User: Which surface of this bacterial acyltransferase does my 90-residue minibinder cover?

Target: MNIHKFNLIYSHFIKLFLIIFPDSPLVMRFRGWCYSLAMKKCGKNLQVASTAVLRGIENIYCGDNVYIGPNSYIMAREKITIESEVLIAMNCVVVDSNHGKDINANSYRYNRGSQAEIIIGKGSWIAANCVVTSGSNIKPGTLIPPCSVVRKQKD

Starting binder: GGSVSSPADKRLARKIIRFLARRLRLQGKDDYKPVSVSKSGNTWTVTWRNSDGDVITFEVMVDPAAADDPDDELDPAYIYNVYIEEEKAN

A model of the two together, with the target as the first chain:
């Protein structure tokens, strides 16, 4: 069983066993601790809401005191770095991959896109309903207002 | 309206102010001081000003259960939403 398949099973059972408890700060920190055991690197006091979805956790790096809010979806195929003190509010999407457009077919469905590292700088606050896409580099202490799309800066 | 009068409201106001102060410090805005706090229902409005007269206003929707949480700091789990408005002094 490869590490990715093991972590899919592990994260499934974390959700299953903890869903019966209300999302108090203590329960969220315990869930965060369980996820941290599958991460390559994680600091202290990770909080993860019961409805958050973390996929590719072996590619997620967390600092200290990170909060991941309800219904947020984080998918790491390349690498997602969430530095210390980052707050990811509810309903956010953080994905380091996408589909590219097939110009000849005028379609996205079958074309592989790109993967690029995401860095969310220390102390940043990603407000509700934000989307952070591949290659995004959010500077430390940045507030991303609600309903924003963050993407790689173009040269 | 929205005065902060009950003991629970006062506890929650302090938690919100402390939380926002910490977020401002992380953003390099440690020269801002709180100048007003009020609430309307579960929405708290907290206004901050620096010595240059720049103003930041936060509108924070917070679960009232946070007032009874034993921690001195507001846990983000109690925050439903945040709006921020900035005004530069002339």
């Amino acid at each position: 069983m490869n590490i990715h398949k093991f972590n899919l099973i592990y994260s499934h059972f974390i959700k299953l066993f903890l869903i019966i408890f209300p999302d108090s700060p203590l329960v969220m920190r315990f869930r965060g601790w369980c996820y941290s055991l599958a991460m390559k690197k994680c600091g202290k006091n990770l909080q993860v809401a019961s409805t958050a979805v973390l996929r590719g956790i072996e590619n997620i790096y967390c600092g200290d005191n990170v909060y991941i809010g309800p219904n947020s979806y984080i998918m790491a195929r390349e690498k997602i770095t969430i530095e210390s003190e980052v707050l990811i509010a509810m309903n956010c999407v953080v994905v380091d991959s996408n589909h590219g457009k097939d110009i000849n077919a005028n379609s996205y469905r079958y074309n592989r896109g790109s993967q690029a590292e995401i860095i969310i700088g220390k102390g940043s606050w990603i407000a509700a309903n934000c989307v952070v896409t591949s290659g995004s580099n959010i500077k430390p202490g940045t507030l991303i207002p609600p309903c924003s799309v963050v993407r790689k800066q173009k040269d | 309206g929205g005065s902060v009068s009950s003991p629970a409201d006062k506890r929650l106001a302090r938690k919100i102010i402390r939380f926002l102060a910490r977020r401002l410090r992380l953003q390099g805005k440690d020269d801002y001081k709180p100048v007003s706090v009020s609430k309307s229902g579960n929405t708290w409005t907290v206004t901050w000003r620096n010595s240059d007269g720049d103003v930041i206003t936060f509108e924070v929707m917070v679960d009232p259960a946070a007032a009874d949480d034993p921690d001195d700091e507001l846990d983000p789990a109690y925050i439903y939403n945040v709006y921020i408005e900035e005004e530069k002094a002339n």

Advisor: It covers a patch made mostly of loops. The binder's first helix lies across target Glu85, Leu87 and Trp125, while a binder loop reaches target Pro25, Arg29, Gln47 and Tyr67. Every structure and binding outcome here is computed, not measured.

User: What happens with binder substitutions Pro76 to Ile and Ile84 to Tyr?

Advisor: Predicted affinity falls, so the start remains the running best. Loop residue Pro76 originally rests against target Tyr67 and Leu87, and Ile84, on strand 4, against target Leu143. The variant cannot be placed reliably, and either substitution could be responsible.

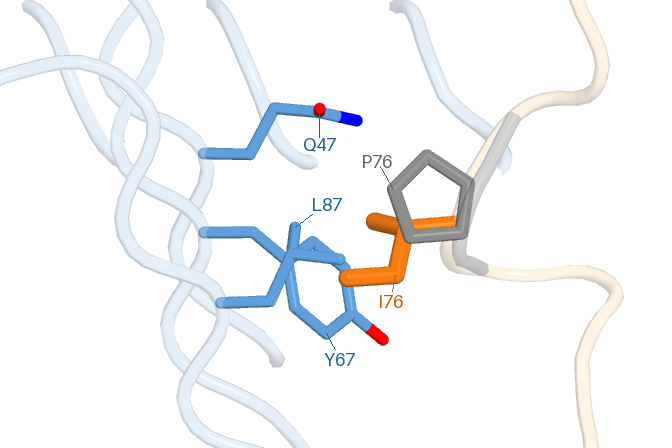
Pro76 to Ile overlaid on the earlier pose, with the old side chain gray, the new one orange, and target Gln47, Tyr67 and Leu87 blue. Throughout, dashed lines are the polar contacts of just the one model drawn; the discussion ignores those that don't recur across predictions.

User: How about Arg23 to Leu with Ile79 to Lys?

Advisor: This design's predicted affinity falls, and its placement is uncertain. From the helix, Arg23 hydrogen-bonds to the backbone of target Glu85 and Gly123 while lying against Leu87 and Trp125. Leucine cannot supply those bonds. Loop residue Ile79 only grazes target Met90.

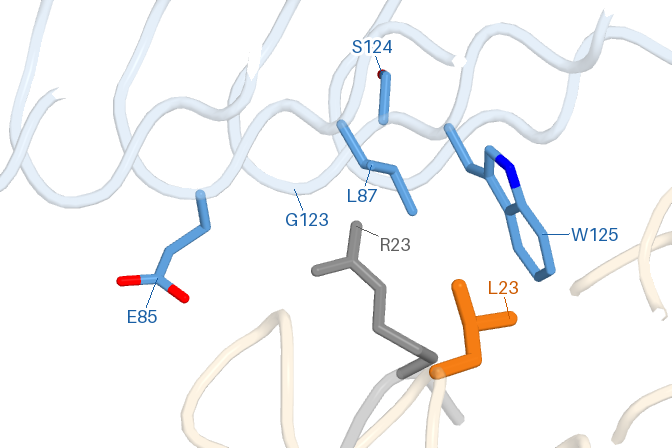
Arg23 to Leu, with target Glu85, Leu87, Gly123 and Trp125.

User: And Arg23 to Leu with Tyr80 to Ile?

Advisor: Again predicted affinity falls, with no dependable pose. Tyr80, on strand 4, has little contact beyond brushing target Met90, so the shared loss of Arg23 is the likelier cause.

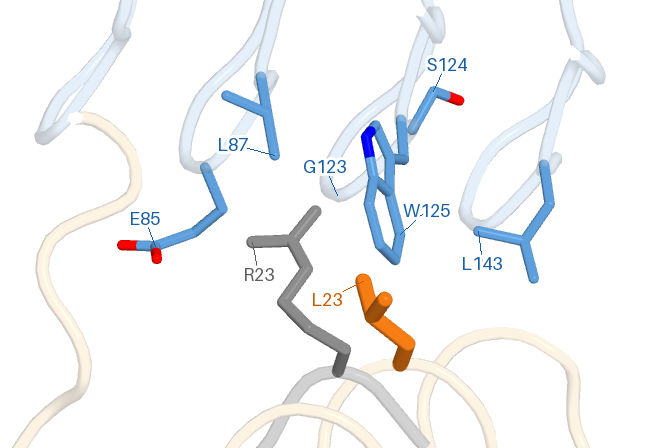
Arg23 to Leu, with target Glu85, Gly123, Trp125 and Leu143.

User: What about Val60 to Leu and Tyr80 to Arg?

Advisor: Predicted affinity rises sharply, and both substitutions enter the running best. On strand 3, Val60 has no lasting target contact, whereas Leu60 just reaches target Trp125. Arg80 skims target Met90 as tyrosine does. Binder Phe58 now meets Trp125 too, suggesting better nonpolar cover for that ring, though neither substitution can be credited alone.

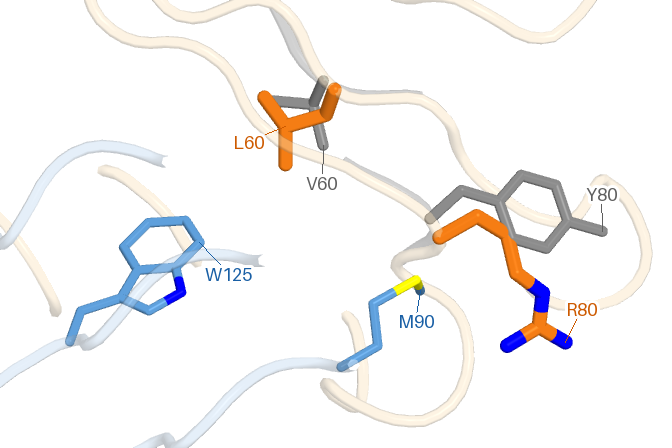
Val60 to Leu and Tyr80 to Arg, with target Met90 and Trp125.

User: What do Asp75 to Glu and Ile84 to Leu do?

Advisor: They bring a large fall in predicted affinity. In the loop, Asp75 forms a salt bridge with target Arg29, hydrogen-bonds to Gln47 and touches Pro25. Glutamate keeps the charge but loses both polar links, perhaps because it is too long. Leu84 retains the contact with target Leu143, while binder Phe58 leaves target Trp125.

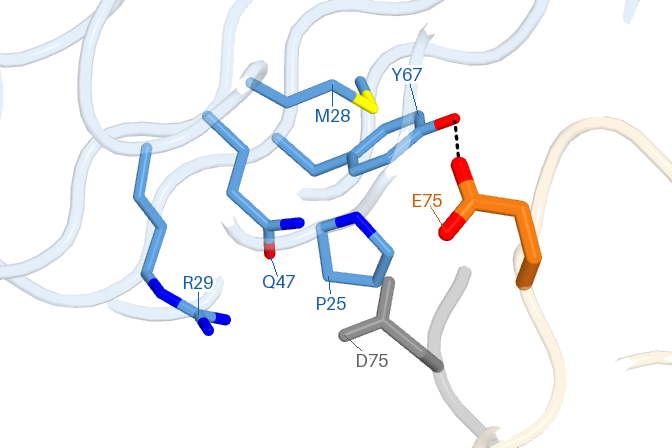
Asp75 to Glu, with target Pro25, Arg29 and Gln47.

User: Suppose we take Tyr78 to Phe and Asn81 to Ile?

Advisor: Predicted affinity falls steeply. In the running best, loop residue Tyr78 leans on target Pro25, and Asn81, on strand 4, brushes target Met90 and Ala128. Both substitutions remove polar groups, but with no trustworthy new pose, the contacts leave the loss unexplained.

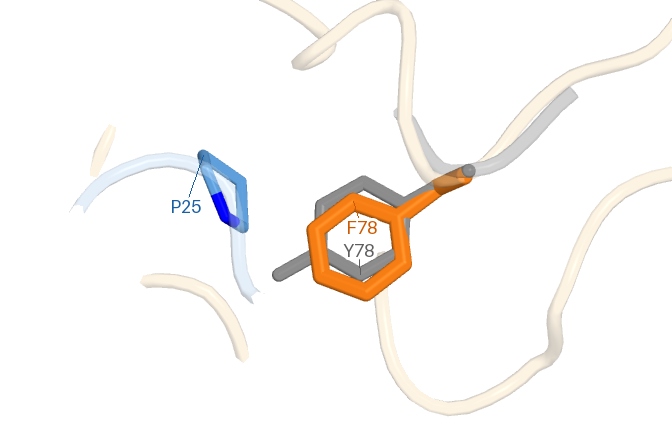
Tyr78 to Phe overlaid on the earlier pose, with target Pro25.

User: And Asp75 to His alongside Asn81 to Ile?

Advisor: The fall in predicted affinity is large, and the pose is unresolved. Histidine lacks the negative charge that suits target Arg29. However, Ile81 also appears in the previous design and may contribute.

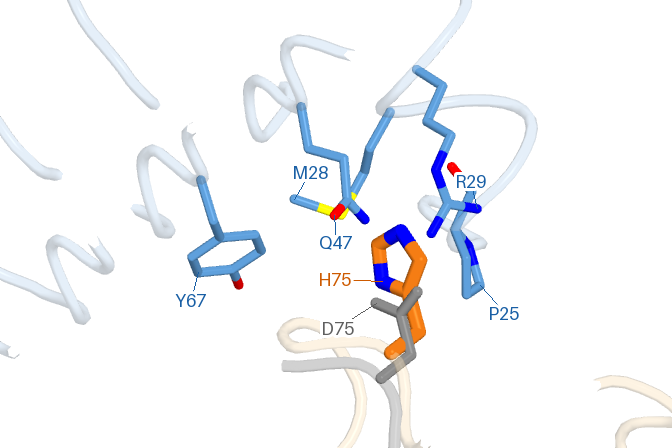
Asp75 to His overlaid on the earlier pose, with target Pro25, Arg29 and Gln47.

User: How do Arg23 to Phe and Asp75 to Asn fare?

Advisor: Predicted affinity falls far below the running best, without a reliable placement. Phenylalanine cannot reproduce Arg23's hydrogen bonds to the target backbone, which now include Ser124. Asparagine keeps aspartate's shape but cannot form its salt bridge. Either loss could matter.

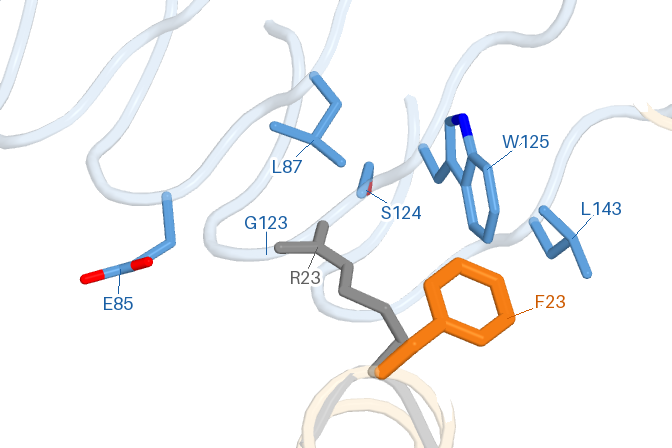
Arg23 to Phe overlaid on the earlier pose, with target Glu85, Gly123, Ser124 and Trp125.

User: What about Gln27 to Ala and Ile79 to Leu?

Advisor: Predicted affinity rises, making this the running best. On the helix, Ala27 keeps glutamine's contact with target Gly141 and adds Leu143. Binder Lys29 also gains target Leu143 as Ile84 loses it. Leu79, like isoleucine, only skims target Met90 and Trp125. A small residue at 27 may fit this edge better, though its effect is not isolated.

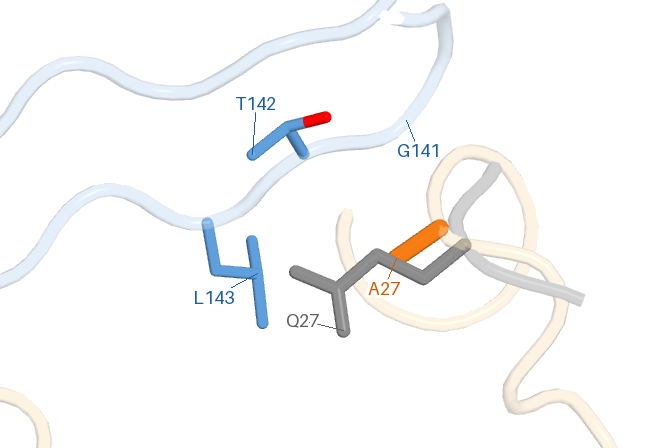
Gln27 to Ala, with target Gly141, Thr142 and Leu143.

User: What follows from Phe19 to Ile and Tyr78 to Trp?

Advisor: Predicted affinity falls heavily, and no clear pose emerges. Helix residue Phe19 lies against target Leu87 and Trp125, which branched isoleucine may cover less well than a flat ring. Tryptophan might also be too bulky at Tyr78's place beside target Pro25.

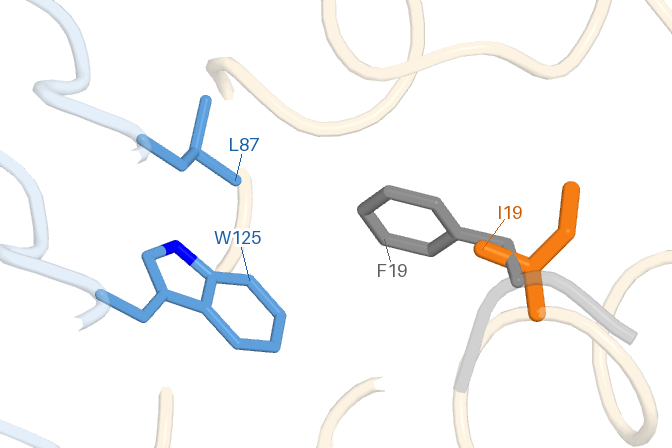
Phe19 to Ile, with target Leu87 and Trp125.

User: And Arg23 to Val with Tyr83 to Phe?

Advisor: There is a steep fall in predicted affinity. Val23 still touches target Trp125 but loses Leu87 and the backbone hydrogen bonds. On strand 4, Phe83 preserves tyrosine's contact with target Pro146, pointing to the missing arginine as the likelier cause.

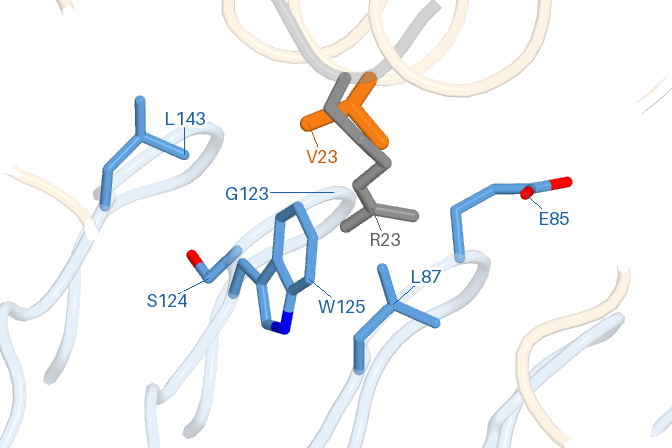
Arg23 to Val, with target Glu85, Leu87, Gly123, Ser124 and Trp125.

User: How about Ala77 to Trp and Leu79 to Trp?

Advisor: Predicted affinity falls sharply. Ala77 sits against target Pro25, whereas neither tryptophan holds a steady contact. The binder shifts, separating its Tyr78 from target Pro25 and breaking the hydrogen bond from its Pro76 backbone to target Tyr67. The loop probably cannot accommodate so much bulk.

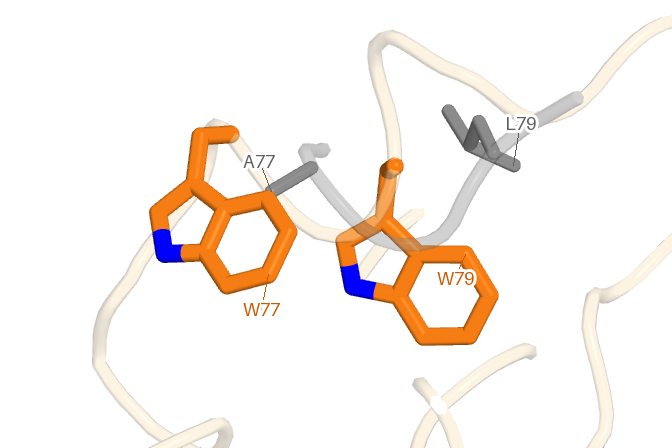
Ala77 to Trp and Leu79 to Trp, with the old binder overlaid on the new pose.

User: What about Ile84 to Leu and Glu86 to Leu?

Advisor: Predicted affinity holds about level, and the running best stays. On strand 4, position 84 trades target Trp125 for Pro145, and position 86 loses a faint contact with target Leu143. This tolerance suggests that Glu75 drives the loss in the earlier Leu84 design.

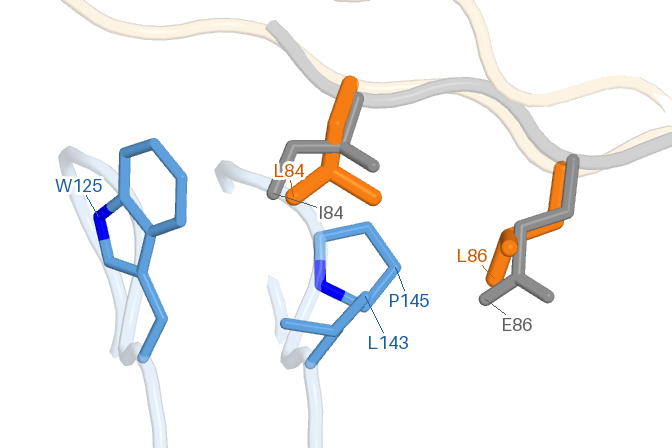
Ile84 to Leu and Glu86 to Leu, with target Trp125, Leu143 and Pro145.

User: And Ile17 to Glu with Tyr83 to Arg?

Advisor: Predicted affinity rises, and both are carried forward. Helix position 17 has no stable target contact either way, and Arg83 meets target Pro146 as tyrosine does. Elsewhere, binder Ala77 gains target Met28, and binder Val82 gains target Ala89 and Met90. The benefit may be indirect, since the substituted residues' own contacts do not explain it.

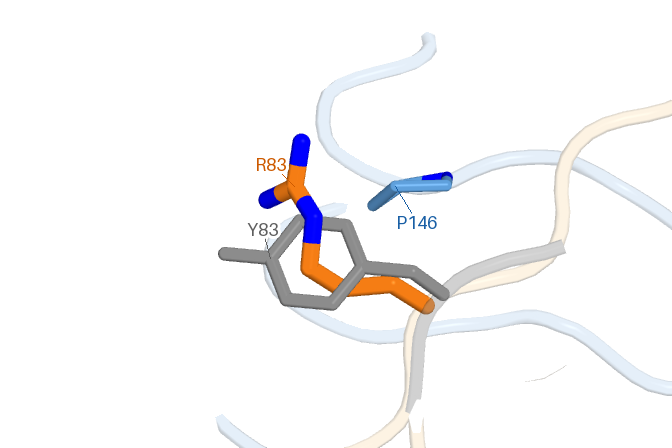
Tyr83 to Arg, with target Pro146.

User: What do Phe19 to Glu and Phe58 to Trp do?

Advisor: Predicted affinity falls a long way, leaving the placement in doubt. Both phenylalanines adjoin target Trp125. Glutamate would bring charge to a nonpolar patch, and tryptophan on strand 3 could crowd it.

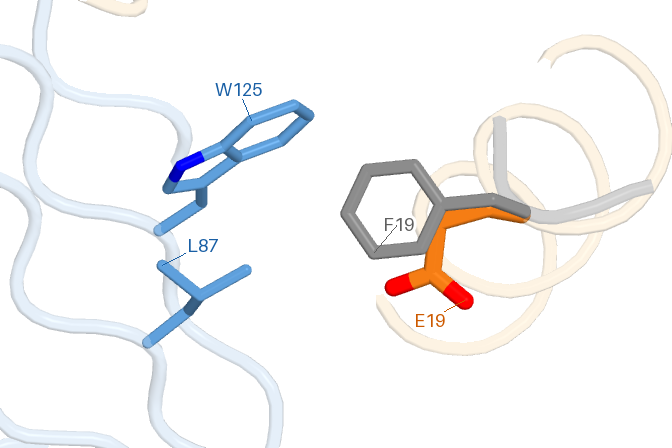
Phe19 to Glu overlaid on the earlier pose, with target Leu87 and Trp125.

User: How about Phe19 to Val and Ala27 to Glu?

Advisor: Predicted affinity falls greatly, with no settled pose. Valine probably covers less of target Leu87 and Trp125, while glutamate adds length and charge where alanine fits against target Gly141 and Leu143.

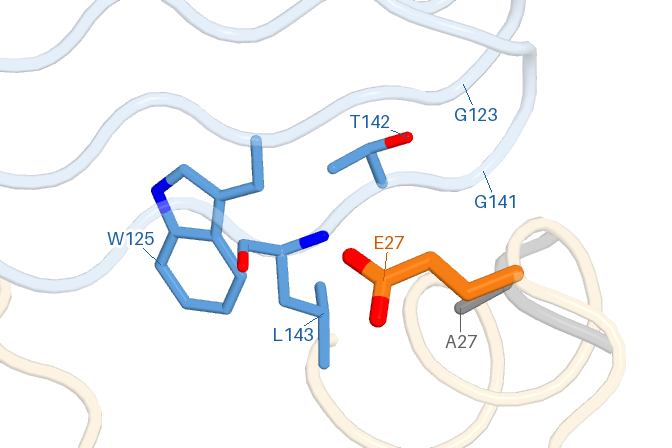
Ala27 to Glu overlaid on the earlier pose, with target Gly141, Thr142 and Leu143.

User: Which design is best overall?

Advisor: It combines Ile17 to Glu, Gln27 to Ala, Val60 to Leu, Ile79 to Leu, Tyr80 to Arg and Tyr83 to Arg. Its predicted affinity is far above the start's, and its interface is modelled with confidence.

Final binder: GGSVSSPADKRLARKIERFLARRLRLAGKDDYKPVSVSKSGNTWTVTWRNSDGDVITFELMVDPAAADDPDDELDPAYLRNVRIEEEKAN

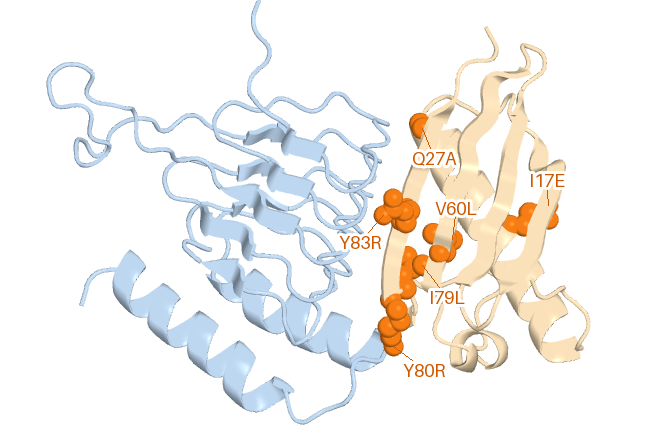
The final complex, with the target pale blue, the binder pale orange and side chains that differ from the start as orange spheres.

User: What does this target want from a binder?

Advisor: The predictions favor nonpolar cover for target Trp125, supplied by binder Phe19, Leu20, Phe58, Leu60, Val82 and Ile84. They also favor precise polar partners: Arg23 for the backbone of target Glu85, Gly123 and Ser124, and short, acidic Asp75 for target Arg29 and Gln47.

Around these, small Ala27 suits target Gly141 and Leu143, Pro76 fits target Tyr67, and Ala77 and Tyr78 meet target Pro25.

Because the substitutions come in pairs, individual preferences remain inferences. Still, the predictions argue against replacing Arg23 or Asp75, removing the ring at 19, putting isoleucine at 81, or loading binder positions 77 to 79 with tryptophan.